A serine sits in a loop of ribosomal protein uL24 from Caulobacter vibrioides, flanked by an aspartate and an asparagine. Our starting nanobody is modelled against this loop and the strands beside it. All the structures and effects described here are computed predictions, and none has been checked in the lab.

The target is: MAAKIKKGDRVVVLAGKDKGKQGSVLQVLPKDNRVVVEGVNMVSRHTKPTQADPQGGIKNKEAALHVSNVAVVDSNGKPTRVGFKIEGDKKVRVAKTTGEVING

The starting nanobody is: QVQLQESGGGLVQAGGSLRLSCAASGTIYKIAIMGWYRQAPGKEREFVATIPSDGTTYYADSVKGRFTISRDNAKNTVYLQMNSLKPEDTAVYYCAVWVLLEPGRLNYSLYWGQGTQVTVSS

Predicted complex (target, then binder):
Amino acid sequence: MAAKIKKGDRVVVLAGKDKGKQGSVLQVLPKDNRVVVEGVNMVSRHTKPTQADPQGGIKNKEAALHVSNVAVVDSNGKPTRVGFKIEGDKKVRVAKTTGEVING
Amino acid sequence: QVQLQESGGGLVQAGGSLRLSCAASGTIYKIAIMGWYRQAPGKEREFVATIPSDGTTYYADSVKGRFTISRDNAKNTVYLQMNSLKPEDTAVYYCAVWVLLEPGRLNYSLYWGQGTQVTVSS
């Protein structure tokens, strides 16, 4: 089955503390059914000083969240299910709400 | 291709109000999402509010009940009404728009405004 959510997709968070936030998918973790979304699920991490970052300190970064908690957004900004269609010789993802091709 | 003009920032005492505006112009098929982000000194830019074209609103928890986002699709303009301002709201506020340049494809282009300073004194 072709992947429904890919790096670069714009998604909206459906539940939890970040419900309603939208961001781009930075990374897909398919073994865990999780994604990392820009600006979503921010956590603070203590980092120790290094030559590349001699100050170290508290850094904010995105933690992964389960794919069931996000949806791709369509051109109206609404959450959509992902379908597939054939475009030429290729199977492409489409937003089921509007029929638009997702990030071709 | 797309330009954003922000206005409405300034200095205000705690408990006060400000209204930010951001107008988008240029070659645009559709503005799917408009929003506001902010960046305080020494911190990363953070989400404040977004409003898709259907008018559904989304807010960061820190601003819920105090800020109201709205948009005027005819003017391609987004607004942020900020009430009950606190010193921790002090930041540069950035307008952001996700634009589609052609129909039939979800290939968003993100544009940022130059930012407008909001300073809330105690």

Residues are numbered sequentially along each chain, without an antibody numbering scheme. Every swap is in the nanobody, and each mutant is compared with the parent sequence, meaning the best design so far.

What happens with K30Q, I33F, Y58D and L106F together? Lys30 hydrogen-bonds to the target's Ser75 and Asn76, Ile33 lies against its Arg10 and Gln22, and Tyr58 covers its Gly20. Leu106 nestles among target residues Asp74, Ser75, Glu100 and Ile102. The mutant is predicted to bind worse and has no reliable pose. The larger rings may crowd the interface, but no one swap can be blamed.

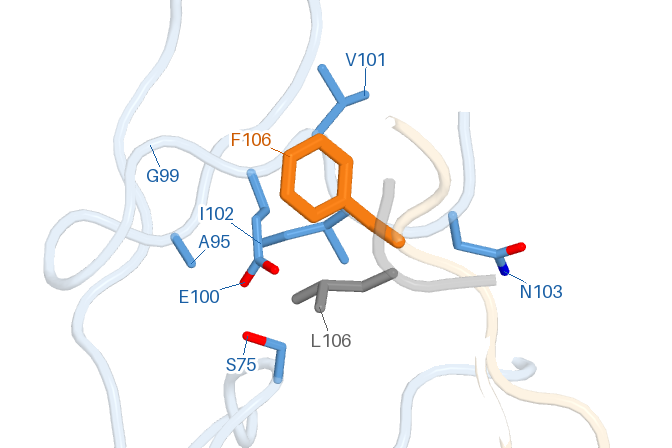
L106F, overlaid on the parent's pose near Ser75, Glu100 and Ile102, with the old side chain gray, the new one orange and target residues blue. Dashes in these pictures mark polar contacts in a single prediction; some don't hold up in repeat predictions, and the text doesn't count them.

How about A32V, D54Y, W98Y and L106W? Ala32 touches the target's Ser75, Asp54 forms a salt bridge with its Lys78, Trp98 rests on its Arg10, and Leu106 lies beside its Ile102. This set is predicted to be deleterious. No dependable pose emerges, so the lost charge pair and the bulk at 106 are only suspects.

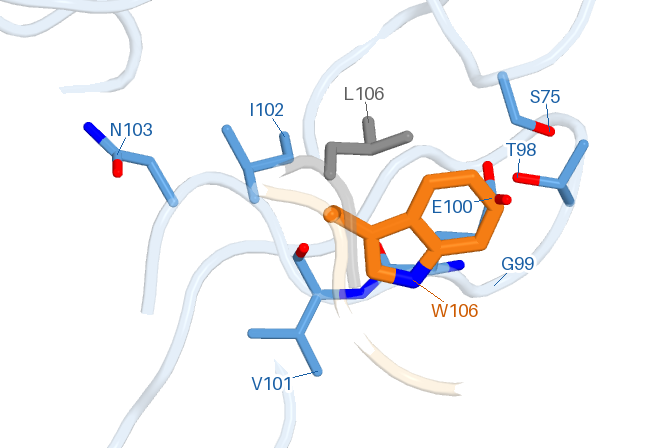
L106W, overlaid on the parent's pose near the target's Ser75, Glu100 and Ile102.

What do I33G, P52N, S53R and W98D do? Ile33 and Trp98 both contact the target's Arg10, Pro52 sits on its Gly77, and Ser53 hydrogen-bonds to its Asn76 backbone. The swaps are predicted to destabilize the complex, and the nanobody's placement becomes uncertain. Stripping away so much nonpolar surface around the arginine is a plausible cause.

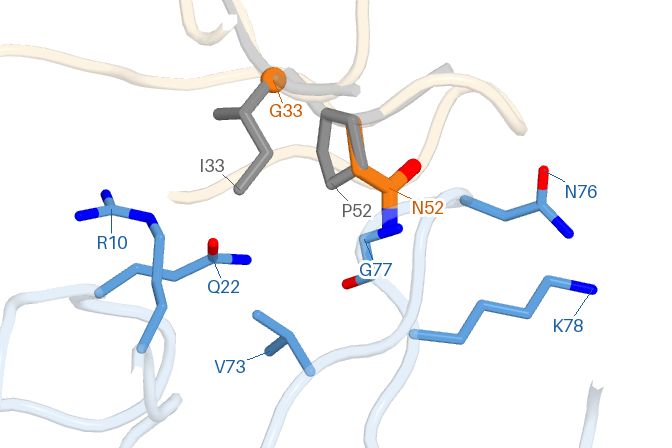
I33G and P52N, overlaid on the parent's pose near the target's Arg10, Gln22 and Gly77.

What about I33T, Y58F, L106H and Y108F? The first three positions meet the target around Gln22, Gly20 and Ile102, respectively. Tyr108 leans on the target's Arg10 and hydrogen-bonds to its Asp74 backbone. Predicted binding is worse, with no trustworthy pose. Phenylalanine lacks tyrosine's hydrogen-bonding hydroxyl, and histidine is more polar than leucine, so either could contribute.

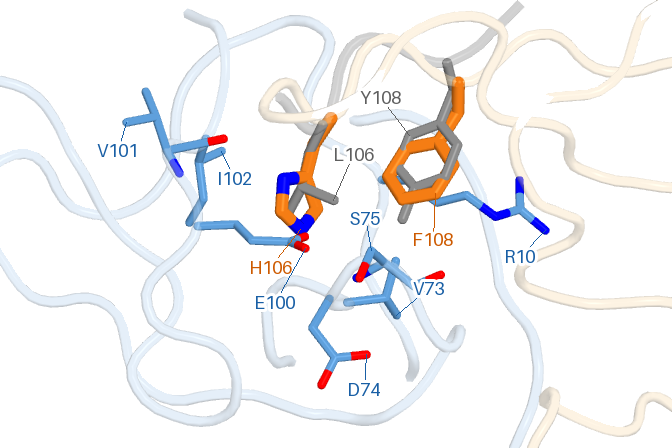
L106H and Y108F beside the target's Arg10, Asp74 and Ile102.

How does the loop around the target's Ser75 respond to K30Q, A32Q, P52Y and Y108Q? Lys30, Ala32, Pro52 and Tyr108 all touch this loop, between Asp74 and Gly77. The combination is predicted to be deleterious. The model cannot place it with confidence, perhaps because so much of the grip on one loop changes at once.

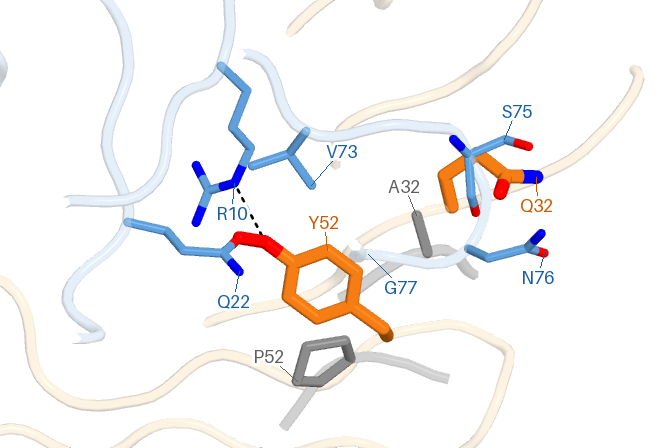
P52Y and A32Q near the target's Ser75, Asn76 and Gly77.

What comes of pairing T50V with R105Y? Thr50 only grazes the target's Gly20, while Arg105 forms a salt bridge with its Glu87. The pair is predicted to bind worse, so the starting sequence remains the parent. There is no reliable pose to inspect, but tyrosine cannot replace the positive charge, which may be the cost.

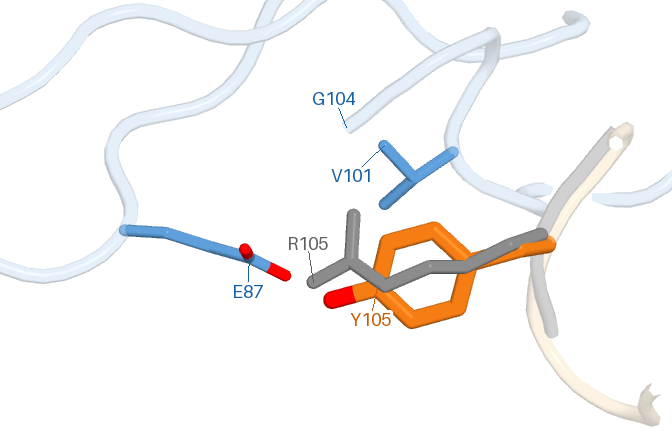
R105Y near the target's Glu87, Val101 and Gly104.

What does I33T do alone? Ile33 makes nonpolar contact with the target's Arg10 and Gln22. The swap is predicted to stabilize the complex, and this mutant becomes the parent sequence. Threonine keeps the contact with Arg10 and adds a hydrogen bond to Gln22. It is branched like isoleucine, and its hydroxyl probably suits the glutamine's amide.

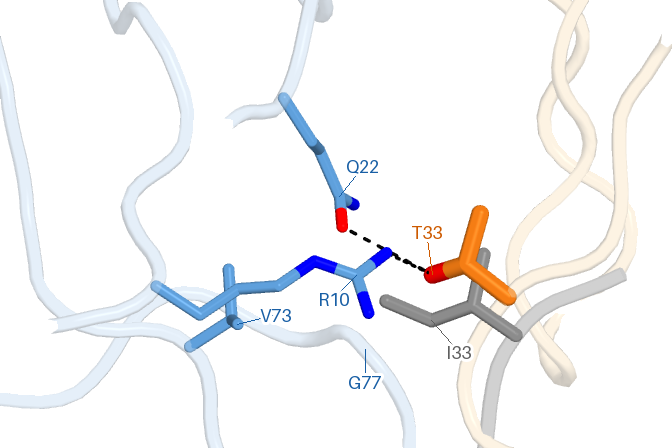
I33T beside the target's Arg10, Gln22 and Val73.

And A32P? In this parent, Ala32 just brushes the target loop from Asp74 to Gly77. The swap is predicted to be neutral and is not kept. Proline settles against Ser75, but that small contact apparently adds little.

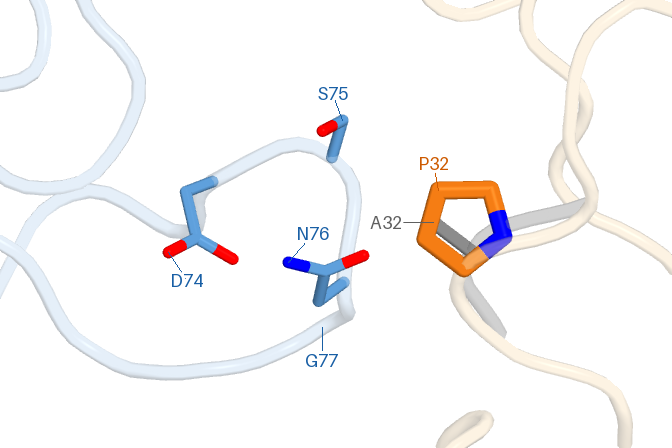
A32P facing the target loop from Asp74 to Gly77.

What if A32P comes with P52L, D54G and N107R? Ala32 skims the same loop and Pro52 sits on the target's Gly77. Asp54 now only grazes the target's Asn76 and Lys78, as Asn107 does its Asn103 and Gly104. The mutant is predicted to bind better, and all four swaps carry forward.

Pro32 meets the target's Ser75, Leu52 reaches its Gly77 and Pro79, and Gly54 makes a backbone-to-backbone hydrogen bond with its Asn76. Arg107 bonds to the backbone of the target's Gly104, which Arg105 now touches too, although Lys30 loses its bond to Ser75. Glycine's flexibility and leucine's reach may help CDR2 fit the loop, but the credit belongs to the group.

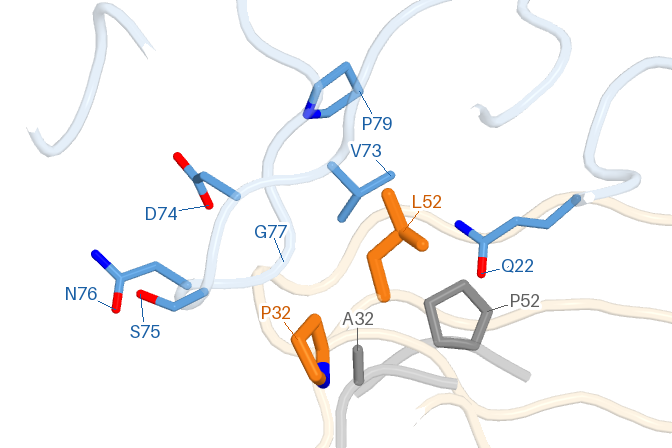
A32P and P52L near the target's Ser75, Gly77 and Pro79.

What follows from T33I, which restores the isoleucine, together with L100M? Thr33 touches and hydrogen-bonds to the target's Gln22, and Leu100 rests on its Ser75. The pair is predicted to be strongly beneficial and gives the new parent sequence.

Ile33 now spans the target's Arg10, Gln22 and Val73, while Met100 stays on Ser75. Leu52 gains the target's Val12 and Val73, and Lys30 recovers its bond to Ser75, though Tyr58 leaves the target's Lys19 and Leu106 leaves its Glu100. Ile33 and Leu52 seem to form a hydrophobic cluster over the valines. That could explain why threonine helps beside Pro52 while isoleucine does well beside Leu52, but the methionine may share the credit.

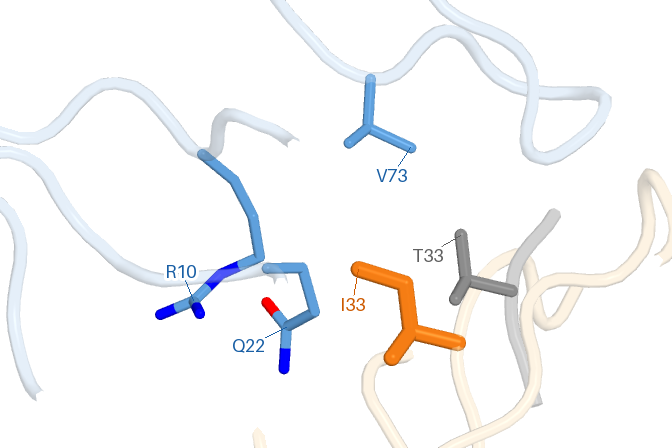
T33I beside the target's Arg10, Gln22 and Val73.

Does V99A matter? Val99, in CDR3, has no consistent contact with the target. Predicted binding is about the same, and the parent stays. Alanine makes no lasting contact either, so the position seems to lie outside the interface.

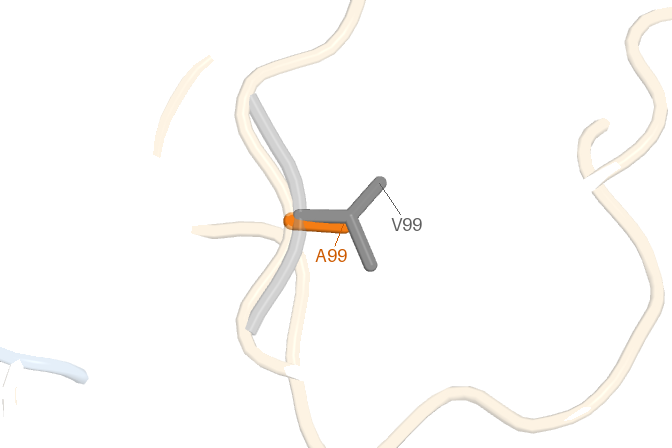
V99A, with no target residue near enough to draw.

What about Y29E? Tyr29, in CDR1, makes only glancing contact with the target's Glu100. The swap is predicted to destabilize the complex severely, leaving no reliable pose. So faint a contact does not explain so large an effect. The new negative charge may repel Glu100, or the ring may support the nanobody's own loops.

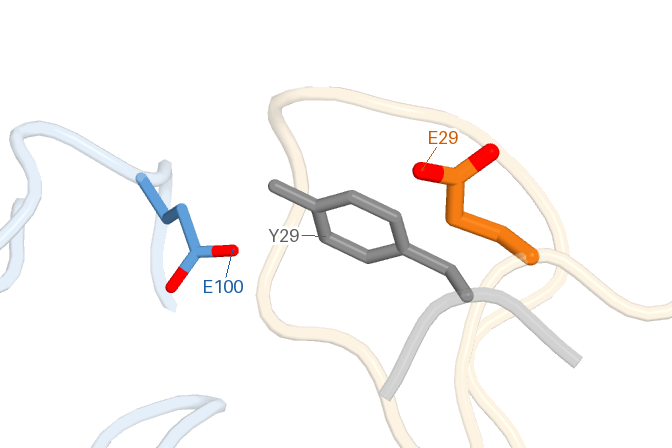
Y29E near the target's Glu100.

How do Y29L, K30Y, G104Y and Y108W fare? Tyr29 skims the target's Glu100, and Lys30 bonds to its Ser75 and Asn76. The nanobody's Gly104 pairs backbones with the target's Val101, and Tyr108 rests on its Arg10 while bonding to its Val73 and Asp74 backbone. This mutant is predicted to bind far worse and cannot be placed reliably. Bulkier side chains may upset these hydrogen bonds, and losing the ring at 29 may matter too.

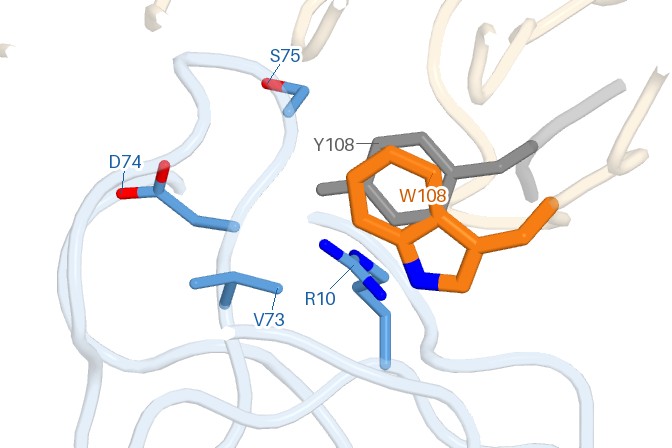
Y108W beside the target's Arg10, Val73 and Asp74.

What is the effect of G54L with T56N? Gly54 makes backbone hydrogen bonds with the target's Asn76 and Gly77, and Thr56 lies on its Gly20. The pair is predicted to be strongly deleterious. Leu54 keeps the Asn76 bond and touches Asn76 and Lys78, but loses the Gly77 bond, while Asn56 makes no stable contact. Leu52 comes off the target's Val12 and Val73, and Arg105 loses its bond to the target's Gly104. CDR2 appears to shift, trading hydrophobic packing for less useful surface contacts.

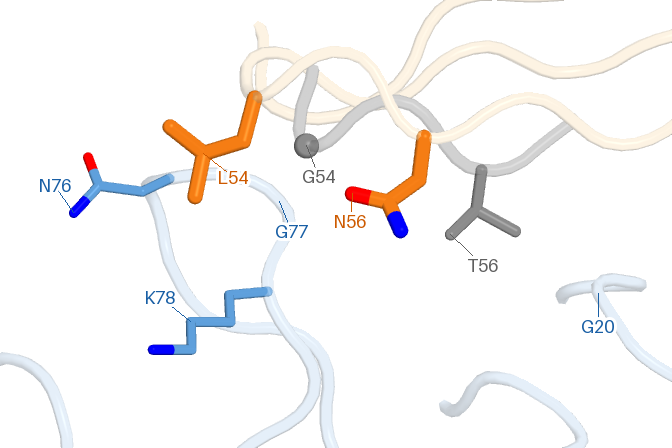
G54L and T56N near the target's Gly20, Asn76 and Lys78.

What happens with Y29K, L52D, Y58W and R105N? Tyr29 is near the target's Glu100, and Leu52 covers its Val12, Gln22, Val73 and Gly77. Tyr58 bonds to the target's Asp18 and lies along its Gly20 and Lys21, while Arg105 pairs with its Glu87. Predicted binding is much worse, with no dependable pose. Pressing a charge against the valines is probably costly, though the lost salt bridge and tyrosines could also contribute.

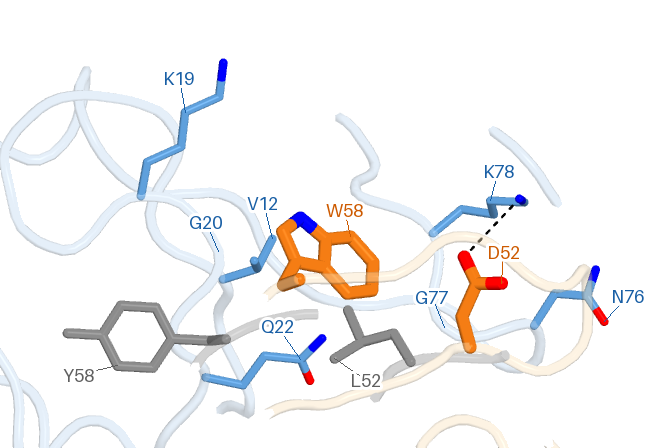
Y58W and L52D near the target's Val12, Gly20 and Gln22.

How about P32A, L52I, G54D and R107S? Pro32 touches the target's Ser75, Leu52 covers its valines, Gly54 bonds to its Asn76 and Gly77, and Arg107 only brushes its Asn103 and Gly104. These swaps are predicted to destabilize the complex greatly.

Ala32 still meets Ser75, and Ser107 has no lasting contact. Asp54 forms a salt bridge with the target's Lys78 but lacks glycine's backbone bonds, and Ile52 reaches only Gly77 and Lys78. Ile33 loses the target's Gln22 and Val73, and Ser53 loses its bond to Gly77. An exposed salt bridge seems a poor exchange for that close fit.

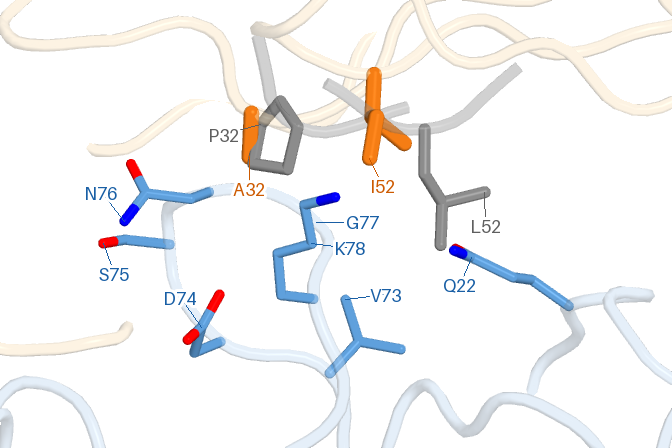
L52I and P32A near the target's Val73, Ser75 and Gly77.

What does I33T do alongside T50D? Ile33 spans the target's Arg10, Gln22 and Val73, and Thr50 barely reaches its Gln22. The mutant is predicted to bind far worse, and its pose is uncertain. Threonine may thin the hydrophobic cluster around Leu52, or aspartate may be hard to accommodate nearby. The two effects cannot be separated.

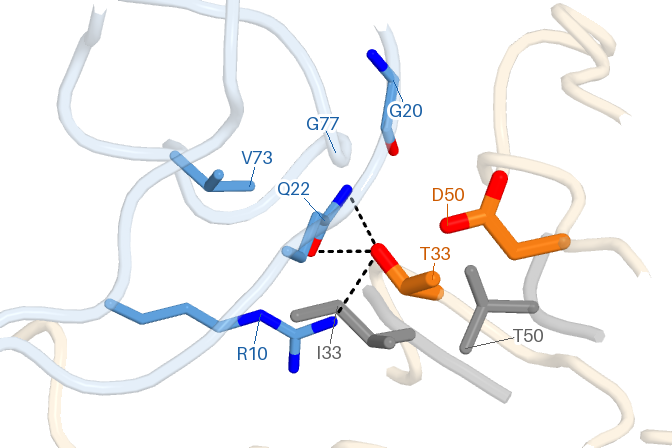
I33T and T50D near the target's Arg10, Gln22 and Val73.

The best design overall carries A32P, P52L, D54G, L100M and N107R, with Ile33 restored. It has a confidently modelled interface and is predicted to bind far better than the start.

Its sequence is: QVQLQESGGGLVQAGGSLRLSCAASGTIYKIPIMGWYRQAPGKEREFVATILSGGTTYYADSVKGRFTISRDNAKNTVYLQMNSLKPEDTAVYYCAVWVMLEPGRLRYSLYWGQGTQVTVSS

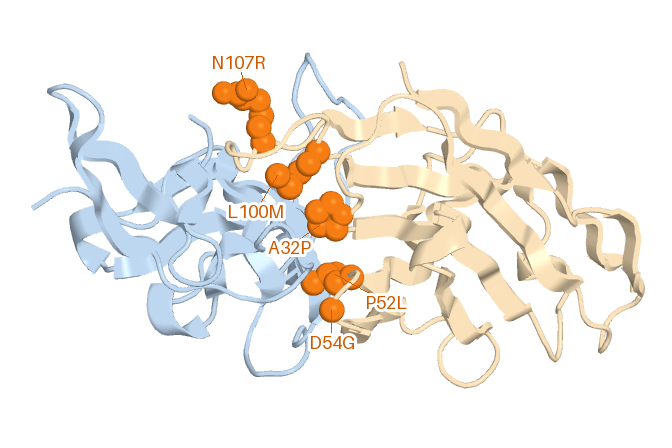
The final complex, with the target pale blue, the nanobody pale orange and side chains that differ from the start as orange spheres.

The predictions favor a binder that covers the target's Val12 and Val73 with aliphatic side chains, here Leu52 and Ile33. They also favor a close hold on the target loop from Asp74 to Gly77, with hydrogen bonds from Lys30, Ser53 and a glycine at 54, and with Pro32 and Met100 against Ser75. In CDR3, the favored design keeps the aromatic Trp98 and Tyr108 on the target's Arg10, and a positive Arg105 opposite its Glu87. The nanobody's Gly104 and Leu106 pair backbones with the target around Val101, while Thr56 and Tyr58 cover the target's Gly20, the tyrosine also bonding to its Asp18.

The clearest thing to avoid is glutamate in place of Tyr29, whereas position 99 tolerates alanine. Mutants with larger rings at 106, aspartate at 50 or 52, or a side chain put back at 54 are also predicted to bind worse, though those swaps always come with others, so the warnings are tentative.